# Design review of a minibinder against a DUF3231 family protein

The target was a DUF3231 family protein from Eubacteriales.

Target sequence: MKLLEKLEQIGDLGQSKRDLQTELNVFEAGHLWNLLTSRYDVIEVTQVLRNFANDPDLKLVLNQGLKTLKQQVTELEDFISQYGLPLPKRPPASSESTIKVEVITDEYIYRRVLSGIQSFIPVHGLAMVQTTSAKLRQRFLTFLIKELKMYDKFLVYGQLKGWVMEPPAYRV

Starting binder: SREWDEFRRGFERFLERQVREGKMSPEDARRLLEQLAEIKRDPALRALFLMLYRRLRRRGDDFFKLVVFLIRLQFRR

Computed backbone of the complex, before any changes:
């Protein structure tokens, strides 16, 4: 009883910046920064693409994705501050928008967003397996699972719209 | 290694600007470059820094500030 009460008091005081700093290595710091800045880029591009979306269901999906990304940005920024990493500046608006003179359709927006999710999943996988800190590892796992679930739902949505390019089936 | 050389040259230019602007001593800049060469010799660290460069090079000086932080973290200074 008396020991457990002392441990609880120490635990309340021991949630310190020092504990977080002693667990950070170069792989963890690099991935943390990369995952944050990649989300800045995705948010910027998605907000631009949303302006061209016509389908109300696509607008809803894009808005939900933006809400999730912004929540995750807040979580990652909190980690950046706690570990004392340099805080990244938001990117210029220009080069991350690859939108050209071509007409921006709902199908184009879908393909760009799906491709983004597809490419972002392996980035989380690598971050996960190069992270040993329990707190960061749990957060990266949560983000990875969220990306996988979002991909699956977004693929089903695209299949219902007829926008998924399906490979030929095997023939016997 | 063409990509590593591109990364290294960009970092060298960044460090030269830091020294010129009084934000870093010439000795510190030289040490960072020597430590980056040590990082290149480690396959896992080399792969990490190349991956970060590919994804983040458009961030310019912000990325190179991260590189300084990561080198110092690896060699714990």
């Amino acid at each position: 009883m008396k020991l457990l009460e002392k441990l609880e008091q120490i635990g309340d005081l021991g949630q310190s910046k020092r504990d977080l700093q002693t667990e950070l290595n170069v792989f963890e710091a690099g991935h943390l920064w990369n995952l944050l800045t990649s989300r800045y880029d995705v948010i910027e591009v998605t907000q631009v693409l949303r302006n061209f979306a016509n389908d109300p269901d696509l607008k809803l999906v894009l808005n939900q994705g933006l809400k999730t990304l912004k929540q995750q940005v807040t979580e990652l920024e909190d980690f950046i501050s706690q570990y004392g990493l340099p805080l990244p500046k938001r990117p210029p608006a220009s080069s991350e928008s690859t939108i050209k003179v071509e007409v921006i359709t709902d199908e184009y927006i879908y393909r760009r967003v799906l491709s983004g999710i597809q490419s972002f999943i392996p980035v989380h996988g690598l971050a996960m397996v190069q992270t040993t800190s329990a707190k960061l590892r749990q957060r990266f796992l949560t983000f990875l699972i969220k990306e996988l679930k979002m991909y699956d739902k977004f693929l089903v949505y695209g299949q219902l719209k007829g926008w998924v390019m399906e490979p030929p089936a095997y023939r016997v | 290694s063409r990509e590593w050389d591109e990364f290294r040259r960009g970092f060298e230019r960044f460090l030269e600007r830091q020294v010129r602007e009084g934000k870093m001593s010439p000795e510190d800049a030289r040490r960072l470059l020597e430590q980056l060469a040590e990082i290149k010799r480690d396959p896992a660290l080399r792969a990490l820094f190349l991956m970060l460069y590919r994804r983040l090079r458009r961030r310019g000086d912000d990325f190179f500030k991260l590189v300084v932080f990561l080198i110092r973290l690896q060699f714990r200074r």

All structures here were computed rather than measured, so every effect on binding is a prediction.

Design 1. The first swaps were L56->F + L70->I. Binder L56 lay against target W33 and N34, and binder L70 against target V26, A29 and G30. With the pair in place, the binder was predicted to fall far short of the starting sequence, which remained the working design. F56 added target T37, but I70 kept only V26, and binder A44, L45 and F49 came away from target F27 and V26. Either the bulky ring or the branched isoleucine may have shifted the helices.

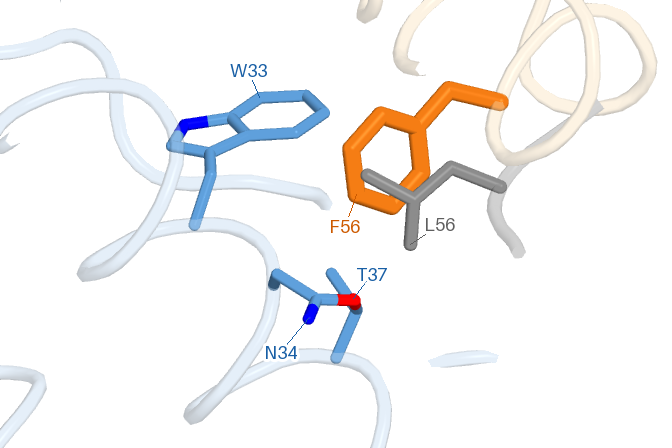
L56->F beside target W33, N34 and T37, with the old side chain gray, the new one orange and target residues blue. Each close-up shows one of several predicted models, with close polar atoms joined by dashes; some don't hold up in repeat predictions, and the text doesn't count them.

Design 2. In L48->F + R58->H, the old leucine touched target V26, F27 and H31, and the arginine formed a salt bridge with target D41. Introduced into this binder, the pair was a predicted improvement for binding, and this became the working design. F48 also reached target G30, H58 hydrogen-bonded to D41, and binder L73 and Q74 settled against V26. The ring plausibly covered the space over the target's glycine, although neither swap was tested alone.

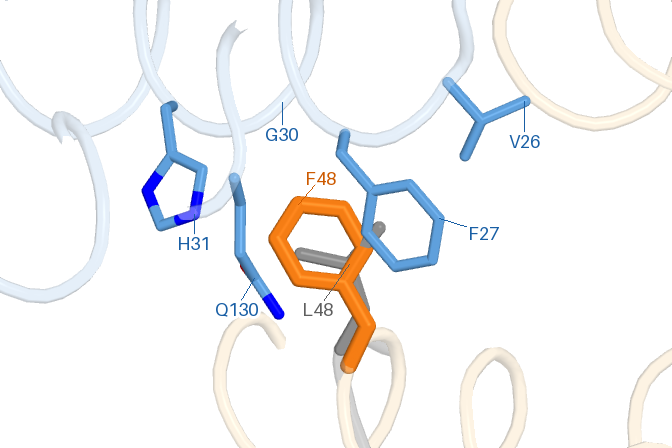
L48->F among target V26, F27, G30 and H31.

Design 3. D28->E + R59->Y changed an aspartate with no lasting target contact and an arginine that touched target W33 and T37, bonded to the T37 and K89 backbones and paired with D41. Our model suggested that the swaps had little effect on recognition of the target, and they were not kept. E28 stayed off the interface. Y59 held W33 and T37 and met D41 through packing and a hydrogen bond, perhaps an even trade for the salt bridge.

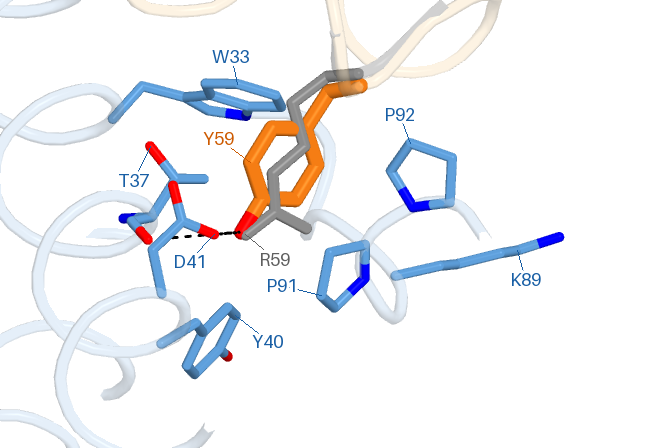
R59->Y with target W33, T37, D41 and K89.

Design 4. Before A44->L + F63->R, binder A44 only grazed target F27, as binder F63 did target W33. The expected effect on affinity was strongly detrimental. L44 rested on F27, but R63 found no stable partner, and binder F48, L56 and R59 lost target V26, N34 and W33, respectively. Crowding at 44 or the loss of a hydrophobic ring at 63 could have been responsible.

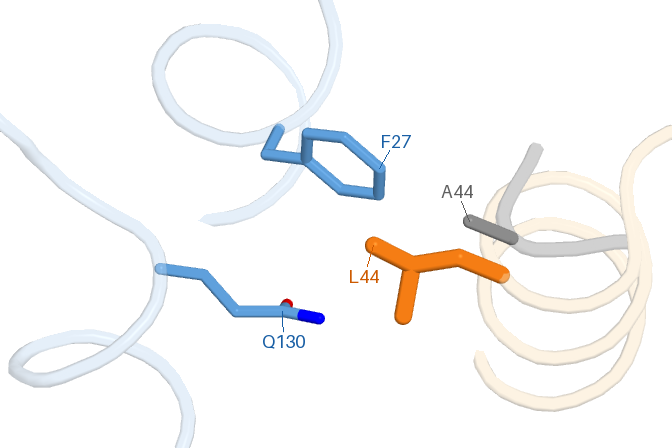
A44->L near target F27 and Q130.

Design 5. E34->R + L56->N + R59->Y replaced a binder glutamate outside the interface, the leucine on target W33 and N34, and the arginine spanning target W33, T37, D41 and K89. With these in place, the binder was predicted to outperform the working design, and all three were carried forward. Binder R34 made no regular contact. N56 stayed on W33 while hydrogen-bonding to target N34 and T37, and Y59 lay across W33, T37, D41 and P88. Since the tyrosine had seemed neutral in design 3, the polar match at 56 was the likeliest explanation, though it was never isolated.

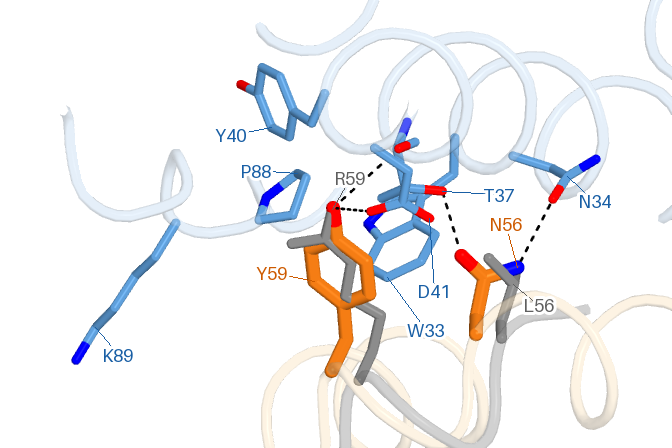
R59->Y + L56->N against target W33, N34, T37, D41 and P88.

Design 6. F48->L + Y59->R restored two starting residues in place of rings that covered target V26, F27, G30 and H31, and target W33, T37, D41 and P88. In this binder, the pair was computed to be roughly neutral for binding and was not adopted. L48 lost G30 as binder A44 regained F27, and R59 formed its salt bridge with D41 again. Neither ring appeared essential in this background.

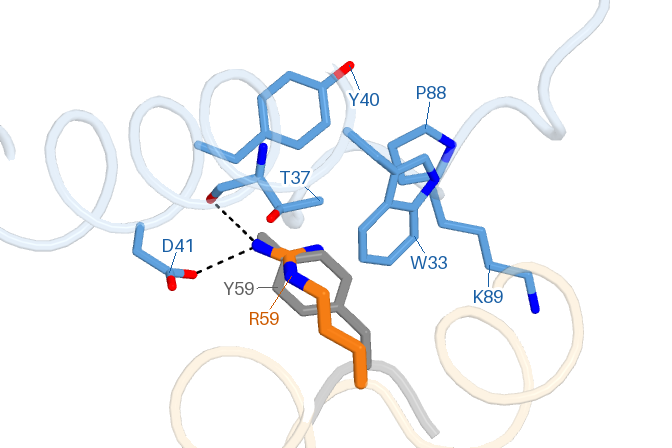
Y59->R with target W33, T37, Y40 and D41.

Design 7. F48->L + Y59->E removed the same rings, one over target G30 and the other hydrogen-bonded to target D41 and the T37 backbone. Our model suggested that this hindered recognition of the target. L48 made the same contacts as in design 6, while E59 packed only against W33 and brought a negative charge close to D41. The two designs differed only at 59, which placed the cost on glutamate, probably through repulsion and lost hydrogen bonds.

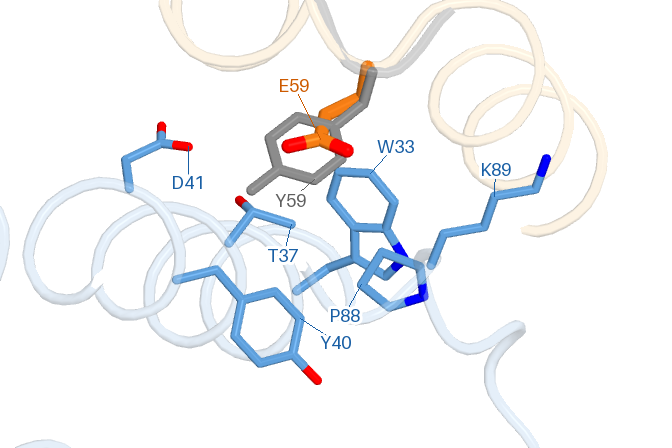
Y59->E with target W33, T37 and D41.

Design 8. L45->V + N56->H altered the leucine resting on target F27 and the asparagine bonded to target N34 and T37. The modelled effect on affinity was detrimental. H56 preserved those bonds and added packing, but V45 merely brushed target V26 and F27, and binder L66, L70 and L73 lost target P86, G30 and V26, respectively. The larger histidine may have displaced the neighbouring helix, though the valine could also have contributed.

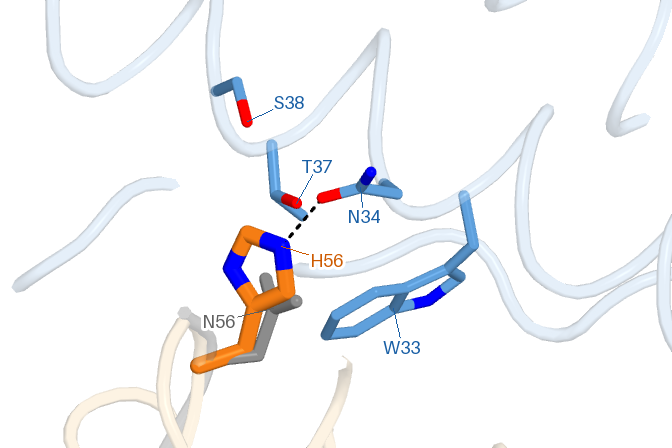
N56->H beside target W33, N34, T37 and S38.

Design 9. L66->W + L73->Y enlarged two residues on the binder's fourth helix, the first touching target W33 and P86, the second target L24, N25 and V26. Carrying both, the binder was predicted to underperform the working design by a wide margin. W66 added target L85, and Y73 bonded to the L24 backbone but left V26. Binder F48 also lost V26, and binder Y59 stopped packing against W33 and D41, suggesting that the big rings unseated the third helix.

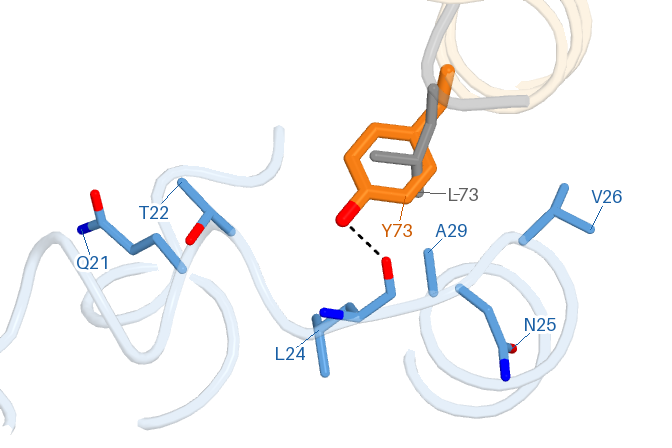
L73->Y near target L24, N25 and V26.

Design 10. In F48->L + H58->R + K65->D, the old phenylalanine covered the target patch around G30, the histidine bonded to target D41, and the lysine skimmed target P86. Introduced together, the swaps were a near-neutral change for predicted binding, so the working design stood. L48 again lost G30, R58 formed salt bridges with target D41 and E44, and D65 leaned on P86. Binder D62 also paired with target K89. Better charge matching may have offset the smaller side chain at 48.

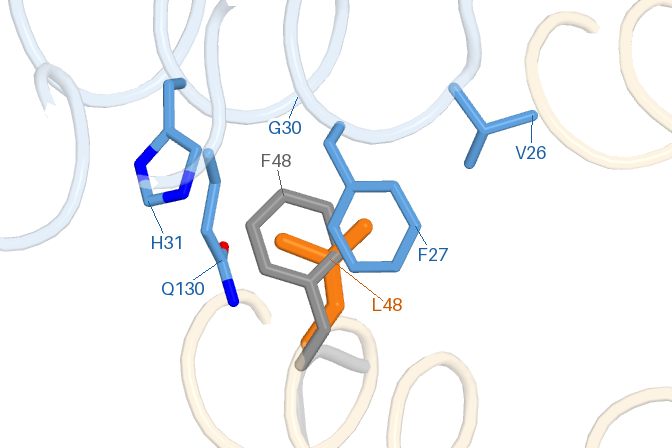
F48->L among target V26, F27, G30 and H31.

Design 11. L45->F + Y59->L + L66->S changed the leucine on target F27, the tyrosine across target W33, T37, D41 and P88, and the leucine on target W33 and P86. Our model suggested that recognition was severely hindered. F45 added target V26, but L59 disengaged, S66 kept only W33, and binder R55 and D62 lost their bonds to target N34 and K89. Leucine's inability to hydrogen-bond and serine's small polar surface were both plausible causes.

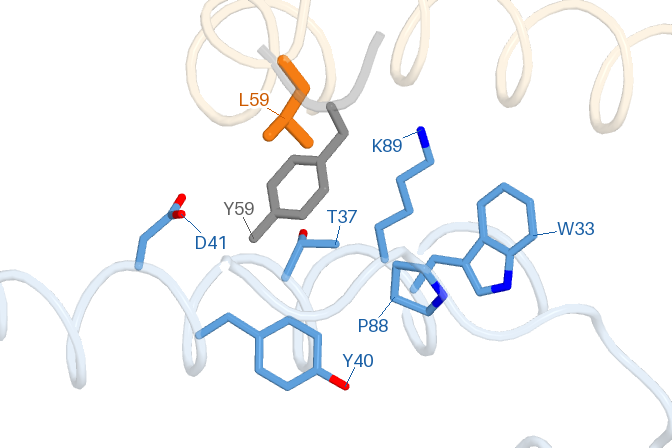
Y59->L with target W33, T37, D41 and P88.

Design 12. L45->V + L66->M exchanged the leucine on target F27 and the one on target W33 and P86 for other hydrophobic residues. Essentially no effect on affinity was expected, and neither was retained. V45 hardly reached F27, whereas M66 added target A29 and L85; binder F48, L73 and Q74 lost target V26. Flexible methionine seemed to fit, and its wider reach may have balanced those losses.

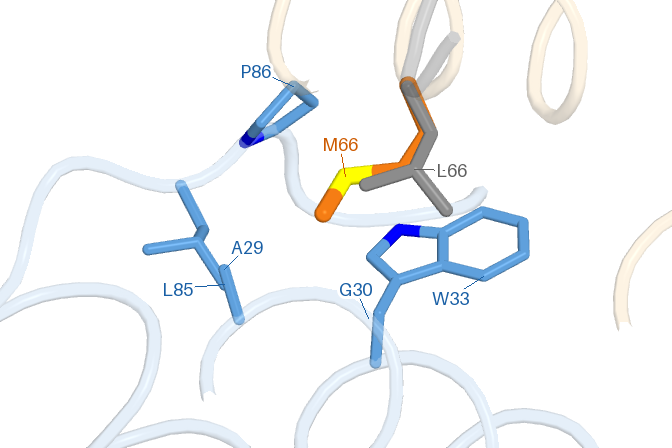
L66->M among target A29, W33, L85 and P86.

Design 13. F48->M + F63->Y + R77->Y involved the ring over target G30, a ring now resting on target W33, and the binder's last residue, which had no settled contact. With these in place, the binder was predicted to underperform the working design. M48 missed G30, Y63 only grazed W33, and Y77 stayed free. Binder R55 lost its bond to target N34, and binder L66 and F69 lost target P86 and G84. Looser packing at 48 or 63 was a possible cause.

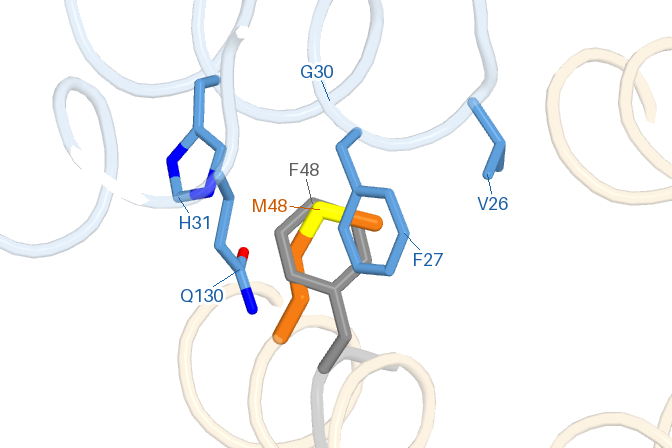
F48->M among target V26, F27, G30 and H31.

Design 14. F48->Y + N56->T + R77->F replaced the ring on target V26, F27, G30 and H31, the asparagine bonded to target N34 and T37, and the free terminal arginine. Introduced into this binder, the set was a large predicted setback for binding. Y48 hydrogen-bonded to the target backbone but no longer packed against V26, T56 touched only target W33, and F77 found no partner. Threonine was probably too short to bridge N34 and T37, and burying a hydroxyl at 48 may have cost more than its bonds returned.

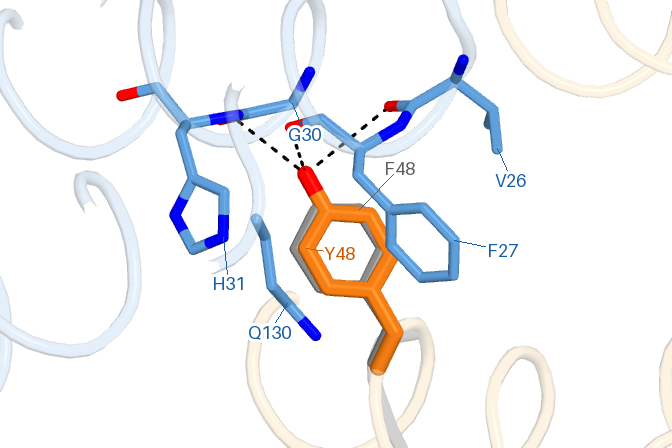
F48->Y among target V26, F27, G30 and H31.

Design 15. Before A44->S + L52->P, the alanine lightly touched target F27 and the leucine sat against target G30 and N34. Our model suggested that the pair greatly hindered recognition. Neither new residue engaged the target, binder R55 lost its bonds to target N34 and S38, and binder Y59 no longer packed against target D41. Proline lacks the backbone hydrogen that a helix needs, so it probably distorted the binder's third helix.

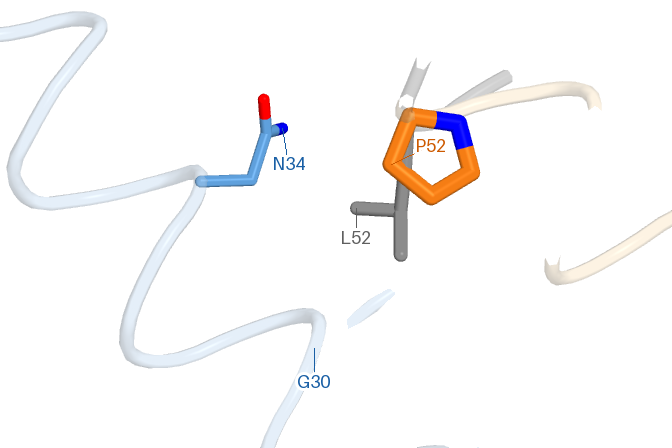
L52->P opposite target G30 and N34.

Design 16. A44->K + F48->Q + D62->Y changed the alanine at the edge of target F27, the ring over target G30 and its neighbours, and the aspartate bonded to the target K89 backbone. The computed effect on affinity was strongly detrimental. K44 lay on F27, Q48 bonded to the target V26 and F27 backbones but packed only against F27, and Y62 touched K89 without the hydrogen bond. Lost hydrophobic cover at 48 likely mattered, though the three effects could not be separated.

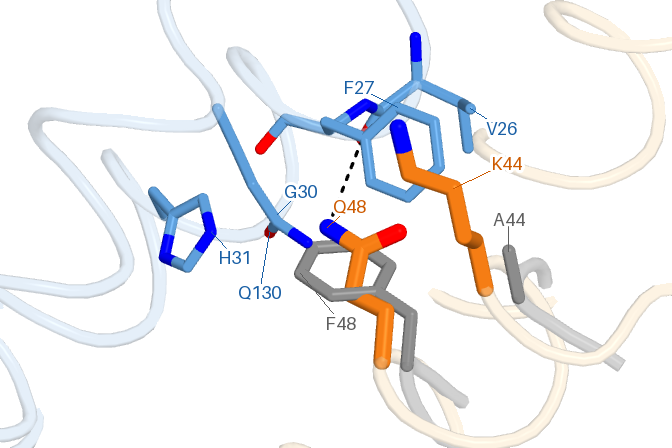
F48->Q + A44->K near target V26, F27, G30 and H31.

The best overall was design 5, which was predicted to bind far better than the start and had a confidently modelled interface. It carried E34->R + L48->F + L56->N + R58->H + R59->Y.

Final binder: SREWDEFRRGFERFLERQVREGKMSPEDARRLLRQLAEIKRDPALRAFFLMLYRRNRHYGDDFFKLVVFLIRLQFRR

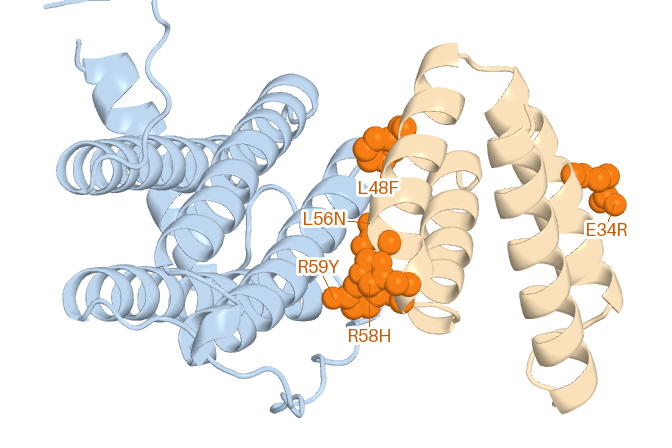
The whole final complex, with the target pale blue, the binder pale orange and side chains that differ from the start as orange spheres.

The predictions favored a third helix that was hydrophobic where it faced target V26, F27 and G30, and polar where it faced target N34, T37, S38 and D41. The hydrophobic part comprised binder L45, F49, L52 and phenylalanine at 48, where leucine was also tolerated. The polar part comprised binder R55, a compact asparagine at 56, and partners for target D41: histidine or arginine at 58, and tyrosine or arginine at 59. On the fourth helix, binder F63, L66, F69, L70 and L73 supplied hydrophobic cover for target V26, W33 and the loop around P86, with methionine acceptable at 66.

The clearest thing to avoid was a negative charge at binder 59. The predictions also disfavored designs with proline at 52, leucine at 59, methionine or polar residues at 48, rings or threonine at 56, replacements for F63, serine at 66, or large rings at 66 and 73, although each came with other swaps. New local contacts often coincided with losses elsewhere, so the models favored side chains that let both helices stay seated together.